# Substitutions in an antibody Fv against a ribbon-helix-helix domain-containing protein

The target is a ribbon-helix-helix domain-containing protein: MTDPDWRGPIKRSVTIAGHQTSISLEPIFWTALRDAAEAESLPLNALIARIDAERIRADDPPNLGSAIRIWLFRKANGSQ

The starting Fv, with heavy (H:) and light (L:) chains each numbered sequentially: VH: EVQLLESGPGLVKPSQTLSLTCTVSGGSIGDDFNDQSWIRQHPGKGLEWIGYIYGPSKTKYNPSLKSRVAMSVDTSKNQFSLTLSSVTAADTAVYYCAREDDDNPGEFIWGQGTLVTVSS VL: DIQMTQSPSSLSASVGDRVTIACRASQSVIGFFNWYQQKPGKAPKLLIYAASLLKSGVPSRFSGSGSGTDFTLTISSVRPEDFATYFCQQLKRYPITFGQGTKVDIK

Backbone model:
């Protein structure tokens, strides 16, 4: 078992759905998000846009960074 | 001020392997989250994305070239490379290396391009 | 693969003319769409990203519009430095694909 990467959030600009936005995620989540995009043969911003579209359909949507962390956690546990 | 410069032979014979190297200056390729990409432009025509390498070995290639293309990174030299095997005259093009700009999403930082001619 | 079809393939314009270039994607790219300018012997230069957003330093006479599959680049009043070839690009899905280009020449 390797030691966890405890580095704090990194803010990156992303372009989605016709606008540019900023997302803050810890490096471990940035890496996991890129790996998930690679697995679906999608550009990173295209996967983020899909997660954003899913997020905004919720009754009380979290911010995009939180939605991405939730999405990655569910994926790691075998959920959709 | 990241800059990219392609190097390699300008003339390659049919059936041989084309090999190109991109040298990056003013930035590191070792551990950032950006793709290192190759794009080519056929004479008088548009651009064709060849593929990328991300990190040390994660690659994605254009399906039209996938069986013939390979990419690699040498972080100690701050370089990434393209090979294209079994070339024909149809592979004659200006070859660009590129990487995504951290500060400008959707923009490539482009090399100057190098013409590779495939001819007997 | 998403095919990008530009029209026209070339056009002639006088300084001060309004120029319009169209690009159609074979399937929706939503806003994952860019416009590039390329001058002879140079690498492409990004003008418009996210279909309609101007790259920093690009003159305001350039504008992009459209969504889904149909996109337009407009130069409101062409200047001598605008004579170049223009390319559209989608980045919604791999492989990334480009239009074949539109050459804008001086009349």
């Amino acid at each position: 078992m390797t030691d966890p990467d405890w580095r704090g959030p990194i803010k990156r600009s992303v372009t989605i759905a016709g606008h540019q936005t900023s997302i803050s995620l810890e490096p471990i989540f940035w890496t996991a998000l890129r790996d998930a995009a690679e697995a679906e043969s999608l550009p990173l911003n295209a996967l983020i846009a899909r997660i954003d579209a899913e997020r905004i359909r919720a009754d009380d949507p979290p911010n995009l960074g939180s939605a991405i962390r939730i999405w990655l956690f569910r994926k790691a546990n075998g959920s959709q | 001020e990241v800059q990219l410069l392609e190097s390699g032979p300008g003339l390659v014979k049919p059936s041989q392997t084309l090999s190109l190297t991109c040298t990056v200056s003013g930035g590191s390729i070792g551990d950032d989250f950006n793709d290192q990409s190759w794009i080519r432009q056929h004479p008088g025509k548009g651009l064709e994305w060849i593929g990328y390498i991300y990190g040390p070995s994660k690659t994605k290639y254009n399906p039209s070239l996938k069986s013939r293309v390979a990419m690699s990174v040498d972080t100690s030299k701050n370089q990434f490379s393209l090979t294209l095997s079994s070339v024909t005259a149809a592979d004659t093009a200006v070859y660009y290396c590129a990487r995504e700009d951290d500060d400008n999403p959707g923009e490539f930082i482009w090399g100057q391009g190098t013409l590779v001619t495939v001819s007997s | 693969d998403i095919q990008m079809t530009q029209s026209p393939s070339s056009l002639s314009a006088s300084v001060g003319d309004r120029v319009t270039i169209a690009c159609r994607a074979s399937q929706s790219v939503i806003g994952f769409f860019n416009w590039y300018q390329q001058k002879p012997g140079k690498a492409p230069k990004l003008l418009i990203y996210a279909a309609s957003l101007l790259k920093s330093g690009v003159p305001s006479r350039f504008s992009g519009s459209g969504s889904g599959t149909d996109f337009t680049l407009t130069i409101s009043s062409v200047r001598p430095e605008d004579f170049a070839t223009y390319f559209c690009q989608q980045l919604k899905r791999y492989p990334i694909t480009f239009g074949q280009g539109t050459k804008v020449d001086i009349k």

None of these binders has been made or assayed, so every structure and binding effect is a prediction.

## Round 1: H:Y54Q

H:Tyr54, in CDR-H2, rests against the target's helical Arg34. Changing it to glutamine sharply lowers predicted affinity. The variant has no reliable placement on the target, perhaps because an amide cannot replace a broad ring lying against arginine.

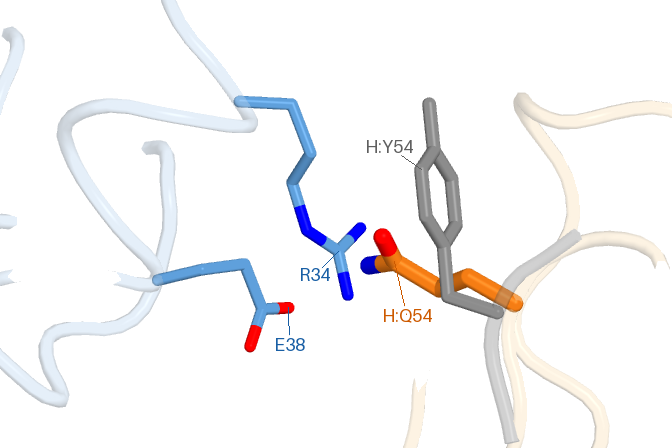
H:Y54Q laid onto the template's pose, with the old side chain gray, the new one orange, and target Arg34 and Glu38 blue. These views use one predicted model apiece and draw its polar contacts as dashes; the text follows the consensus of the predictions, so the two can differ.

## Round 2: H:D102V, H:D103E, H:P105D

The starting Fv remains the template, the best design so far. In CDR-H3, H:Pro105 touches target Ser13, while neither aspartate has a steady partner. For this variant, predicted affinity falls. Its position is uncertain, and the three effects cannot be separated.

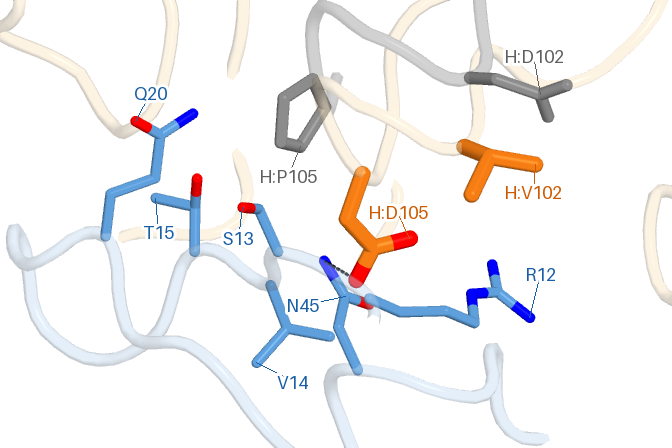
H:P105D and H:D102V with target Arg12, Ser13, Val14, Thr15, Gln20 and Asn45.

## Round 3: L:Y94R

L:Tyr94, in CDR-L3, lies against target loop residues Leu42 and Pro43. The arginine variant is predicted to perform far worse than the template. No dependable complex emerges; a flexible, charged side chain probably suits this nonpolar patch poorly.

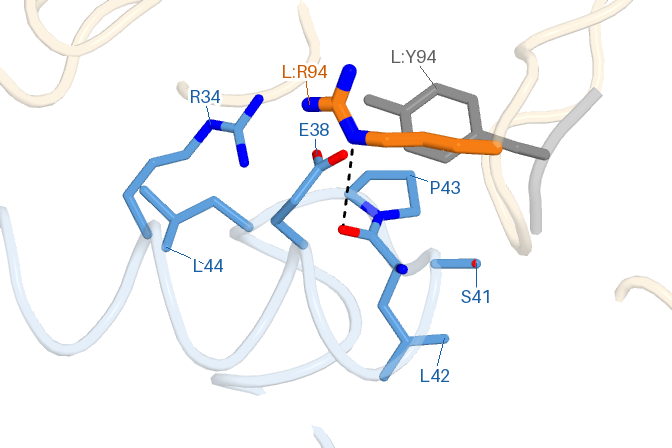
L:Y94R with target Arg34, Glu38 and Ser41 through Leu44.

## Round 4: H:Y54E

Glutamate replaces the H:Tyr54 ring that leans on target Arg34. Predicted affinity is much lower than the template's, with no clear binding mode. Although glutamate could pair with arginine, it fares like glutamine, suggesting that the ring's packing matters more than complementary charge.

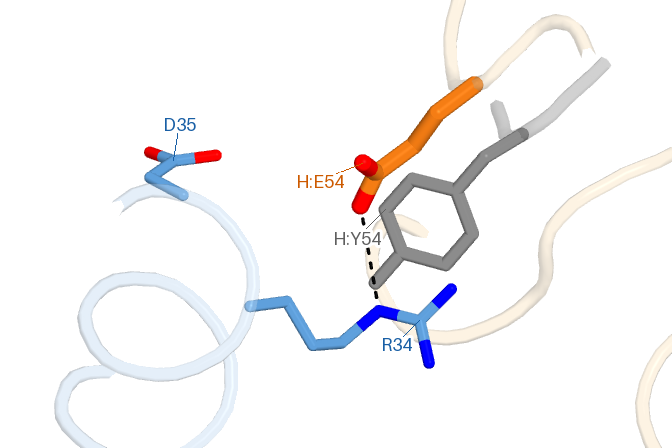
H:Y54E with target Arg34 and Asp35.

## Round 5: H:F33Y

H:Phe33, in CDR-H1, sits against target Arg12 and Trp30. Computed binding with tyrosine is far weaker, and the complex is unresolved. The added hydroxyl may crowd the site or become buried without a hydrogen-bond partner.

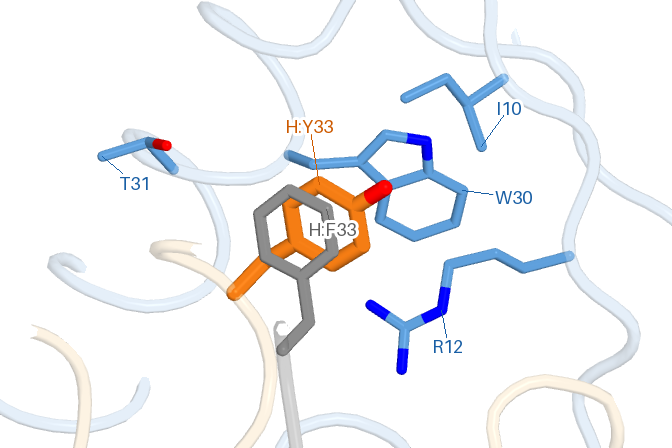
H:F33Y with target Ile10, Arg12, Trp30 and Thr31.

## Round 6: H:Y54R, H:K60R, H:P105E

H:Tyr54 contacts target Arg34, H:Lys60 in CDR-H2 hydrogen-bonds to target Ser41, and H:Pro105 meets target Ser13. With all three replaced, binding is expected to be much poorer. The new contacts cannot be assigned. Losing the tyrosine ring is a plausible cause, though either other substitution could contribute.

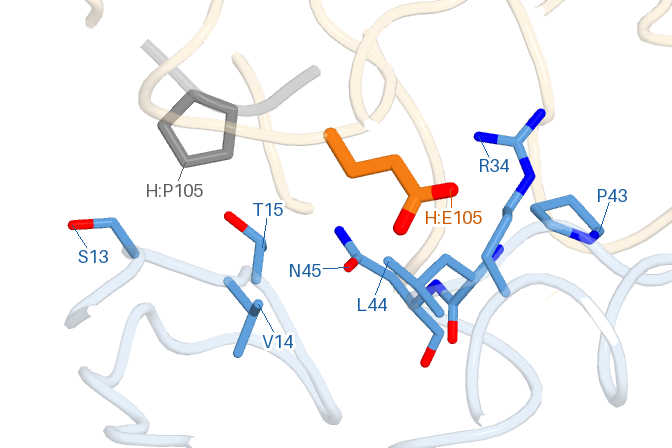
H:P105E laid onto the template's pose, with target residues including Ser13, Arg34, Pro43 and Asn45.

## Round 7: H:Y52S, L:L91I, L:K92Y

H:Tyr52, in CDR-H2, hydrogen-bonds to target Arg34 and Glu38. In CDR-L3, L:Leu91 grazes target Pro43, and L:Lys92 skims target Leu42, Pro43 and Ala46. Together, the substitutions greatly reduce predicted affinity and leave no convincing bound arrangement. Serine may be too short to reach the helix, but its effect is not isolated.

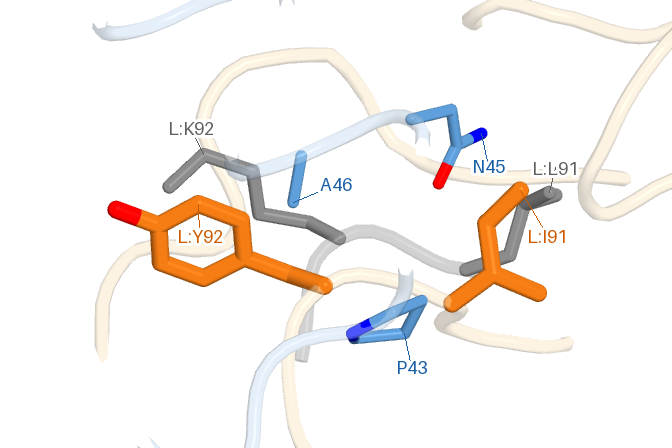
L:K92Y and L:L91I with target Pro43, Asn45 and Ala46.

## Round 8: H:P56N, H:D103E, L:L91V

H:Pro56 in CDR-H2 and H:Asp103 in CDR-H3 lack stable target contacts, and L:Leu91 only brushes target Pro43. For this variant, predicted affinity rises, and it becomes the template.

H:Glu103 lies along target Arg12 and Val14 and forms a salt bridge with that arginine. H:Asn56 has no steady partner, while L:Val91 lightly touches target Pro43 and Asn45. Elsewhere, H:Tyr54 gains contact with target Glu38, and L:Tyr94 makes a backbone-to-backbone hydrogen bond with target Ser41, against which H:Lys60 stops packing. Glutamate's extra methylene plausibly supplies the reach to the target's strand, although the gain belongs to all three substitutions together.

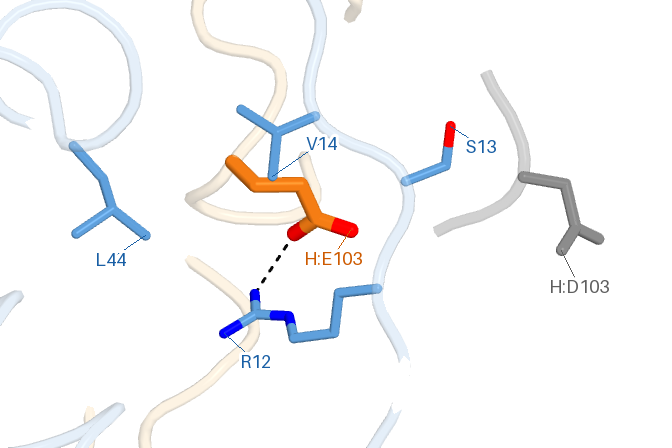
H:D103E, with the old binder laid onto the new pose, near target Arg12, Ser13, Val14 and Leu44.

## Round 9: H:Y52T, H:E103A, H:P105F

In the new template, H:Tyr52 hydrogen-bonds to target Arg34 and Glu38, H:Glu103 pairs with target Arg12, and H:Pro105 rests on target Pro43 and Asn45. The variant is predicted to perform worse.

H:Thr52 loses steady contact, H:Ala103 keeps only target Val14, and H:Phe105 keeps only target Pro43. H:Asp101 picks up a salt bridge to target Arg12, but H:Lys60 loses one to target Glu38. The replacement bridge apparently cannot offset the losses along helix and strand.

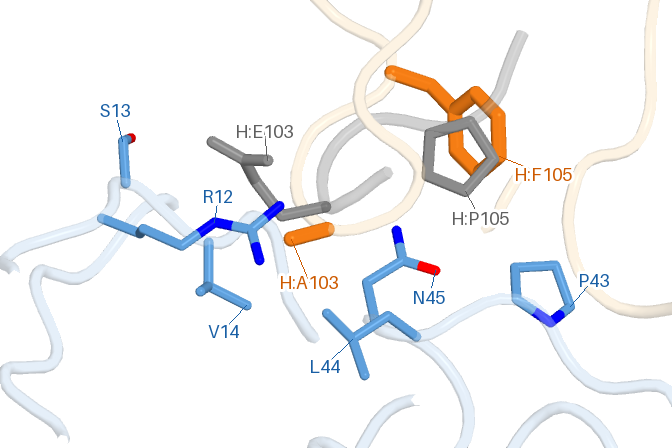
H:E103A and H:P105F with target Arg12 through Val14 and Pro43 through Asn45.

## Round 10: H:F33I, H:E107K, L:K92M

H:Phe33 nestles against target Ile10, Arg12 and Trp30. H:Glu107 in CDR-H3 grazes target Thr15, and L:Lys92 brushes target Leu42, Pro43 and Ala46. Computed binding for the variant is much weaker, with no trustworthy geometry. Removing the aromatic ring may be responsible, though the charge changes could also matter.

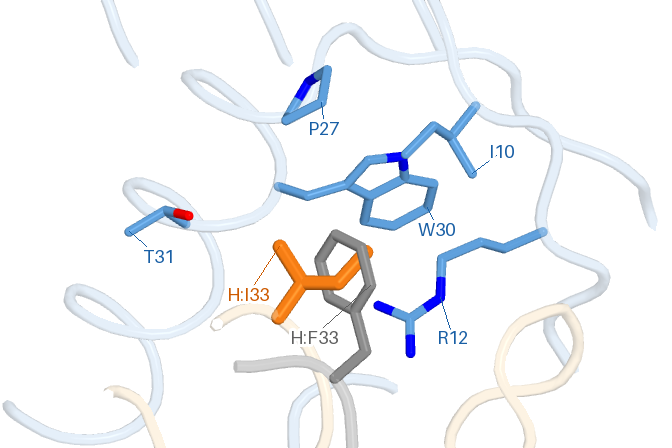
H:F33I with target Ile10, Arg12, Pro27, Trp30 and Thr31.

## Round 11: H:D35E, H:Y54N, H:D102V

H:Asp35 in CDR-H1 forms a salt bridge with target Arg34, and H:Tyr54 covers target Arg34 and Glu38. In this template, H:Asp102 pairs with target Arg12 and Arg34. If these substitutions are made, binding is expected to be far poorer. The Fv finds no settled position, possibly because three neighbors of one arginine change at once.

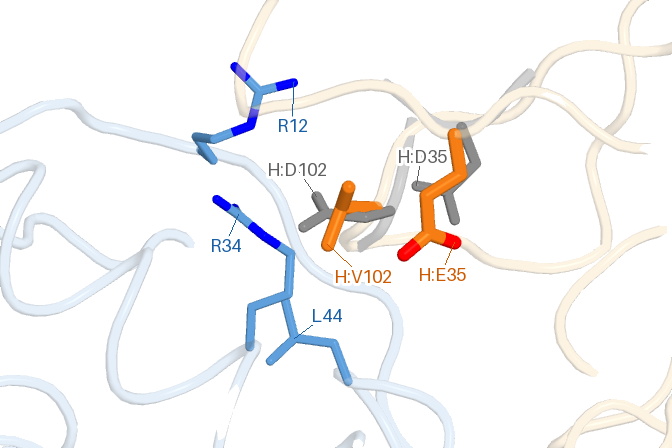
H:D102V and H:D35E with target Arg12, Arg34 and Leu44.

## Round 12: H:K58S

H:Lys58, in CDR-H2, pairs with target Asp35 in the starting Fv but has no steady partner in the template. Serine leaves predicted affinity about unchanged and is not carried forward.

H:Ser58 also makes no lasting contact, which probably explains the tolerance. H:Asp32 gains a salt bridge with target Arg7, while H:Tyr54 loses target Glu38 and L:Tyr94 loses its backbone bond to target Ser41.

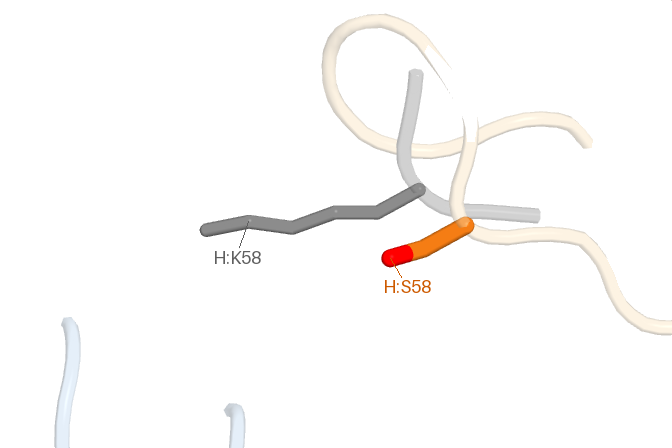
H:K58S, with no target residue near enough to draw.

## Round 13: H:D35Q, H:N104T, L:I30F

H:Asp35 pairs with target Arg34, H:Asn104 in CDR-H3 hydrogen-bonds to target Thr15, and L:Ile30 in CDR-L1 skims target Ala17. For this variant, predicted affinity drops below the template's.

H:Gln35 and L:Phe30 have no stable contacts, and H:Thr104 only grazes target Thr15. H:Tyr52 loses both hydrogen bonds and H:Tyr54 loses target Glu38, although H:Asp32 gains a backbone hydrogen bond to target Arg34. Neutralizing H:Asp35 may loosen this network around the helix, but that substitution is not tried alone.

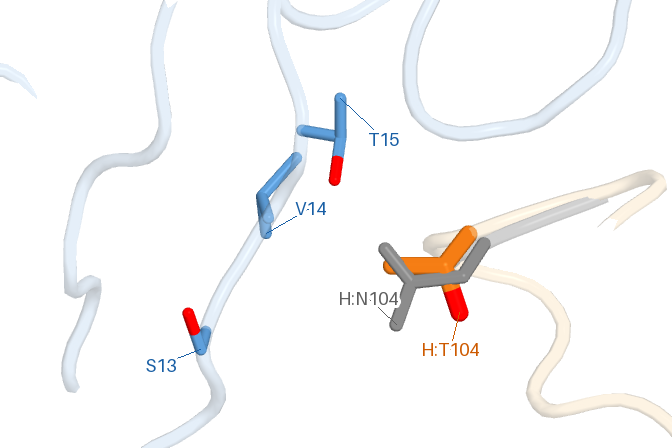
H:N104T with target Ser13, Val14 and Thr15.

## Round 14: H:F33L

Leucine replaces the H:Phe33 ring that meets target Ile10, Arg12 and Trp30. Computed binding is far weaker, and no credible complex forms. Taken with the tyrosine result, this suggests that the site needs a side chain that is both flat and nonpolar.

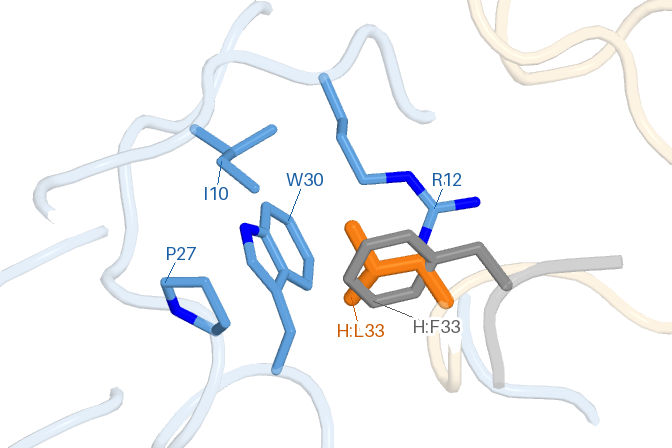
H:F33L with target Ile10, Arg12, Pro27 and Trp30.

## Round 15: H:D102V

H:Asp102, in CDR-H3, makes salt bridges with target Arg12 and Arg34. The valine variant is predicted to perform far better than the template and replaces it.

H:Val102 gives up both bridges and fits against target Arg34 and Leu44. H:Asp32 gains a backbone hydrogen bond to target Arg34, and H:Lys60 bonds to the backbone of target Glu38. Valine probably covers nonpolar surface while avoiding the cost of stripping water from a carboxylate. The losses in rounds 2 and 11 therefore likely reflect the accompanying substitutions or their combination with valine.

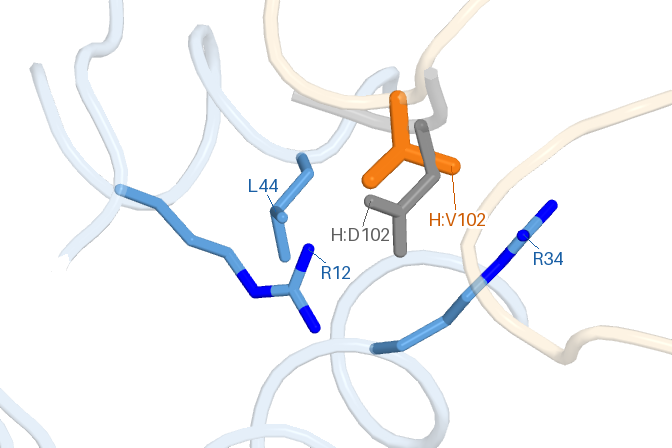
H:D102V with target Arg12, Arg34 and Leu44.

## Round 16: H:D32I, H:G55S, H:P105D

H:Asp32 in CDR-H1 has a backbone hydrogen bond to target Arg34, H:Gly55 in CDR-H2 has no steady partner, and H:Pro105 rests on target Pro43 and Asn45. With these substitutions, binding is expected to be much poorer.

H:Ile32 keeps the backbone bond and adds target Trp30, H:Ser55 stays unengaged, and H:Asp105 hydrogen-bonds to target Thr15 and Asn45. H:Tyr54 and H:Lys58 gain polar contacts with target Asp35, while H:Tyr52 loses target Glu38 and H:Glu103 loses target Val14. These exchanges do not clearly explain so large a drop; proline may help hold CDR-H3 in shape.

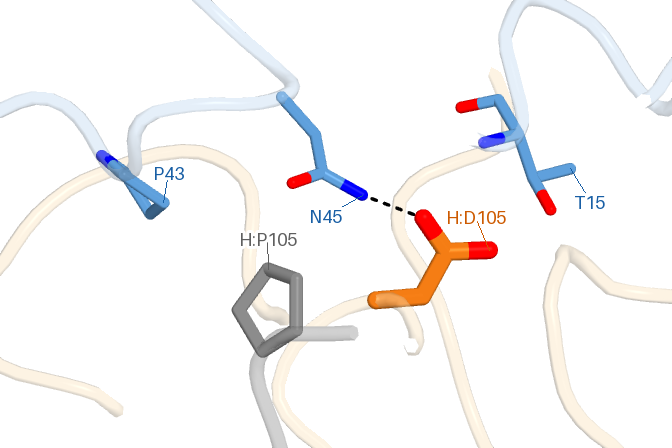
H:P105D with target Thr15, Pro43 and Asn45.

## The design with H:P56N, H:D102V, H:D103E and L:L91V

The best design comes from round 15 and is predicted to bind far better than the starting Fv: VH: EVQLLESGPGLVKPSQTLSLTCTVSGGSIGDDFNDQSWIRQHPGKGLEWIGYIYGNSKTKYNPSLKSRVAMSVDTSKNQFSLTLSSVTAADTAVYYCAREDVENPGEFIWGQGTLVTVSS VL: DIQMTQSPSSLSASVGDRVTIACRASQSVIGFFNWYQQKPGKAPKLLIYAASLLKSGVPSRFSGSGSGTDFTLTISSVRPEDFATYFCQQVKRYPITFGQGTKVDIK

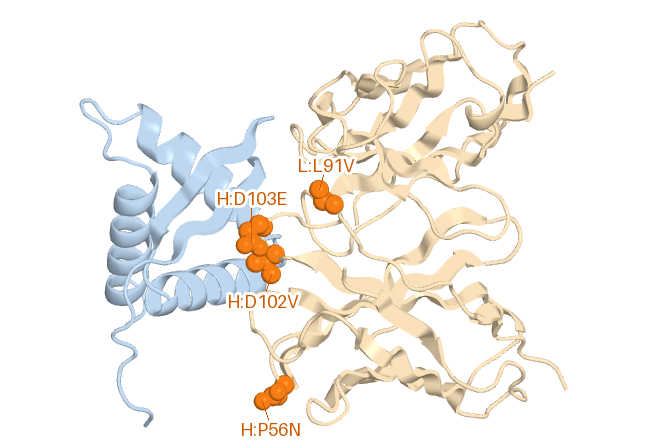
The whole final complex, with the target pale blue, the binder pale orange and side chains that differ from the start as orange spheres.

The predictions favor aromatic and polar partners around the target's helix: phenylalanine at H:33 against target Arg12 and Trp30, tyrosines at H:52 and H:54 by target Glu38 and Arg34, aspartate at H:35 for target Arg34, and lysine at H:60 for target Glu38 and Ser41. Of these, only H:33 and H:54 are supported by single substitutions.

In CDR-H3, the clearest preference is for nonpolar valine over aspartate at H:102. Combined substitutions also point to a long acidic side chain at H:103 and proline at H:105. In the light chain, the predictions favor keeping L:Tyr94 over target Leu42 and Pro43. L:Phe32, L:Tyr49, L:Ala50 and L:Arg93 also contact the target, but are never varied.

The predictions argue against replacing the rings at H:33, H:54 or L:94, adding even a hydroxyl to H:Phe33, or choosing an acidic residue merely because a target arginine is nearby.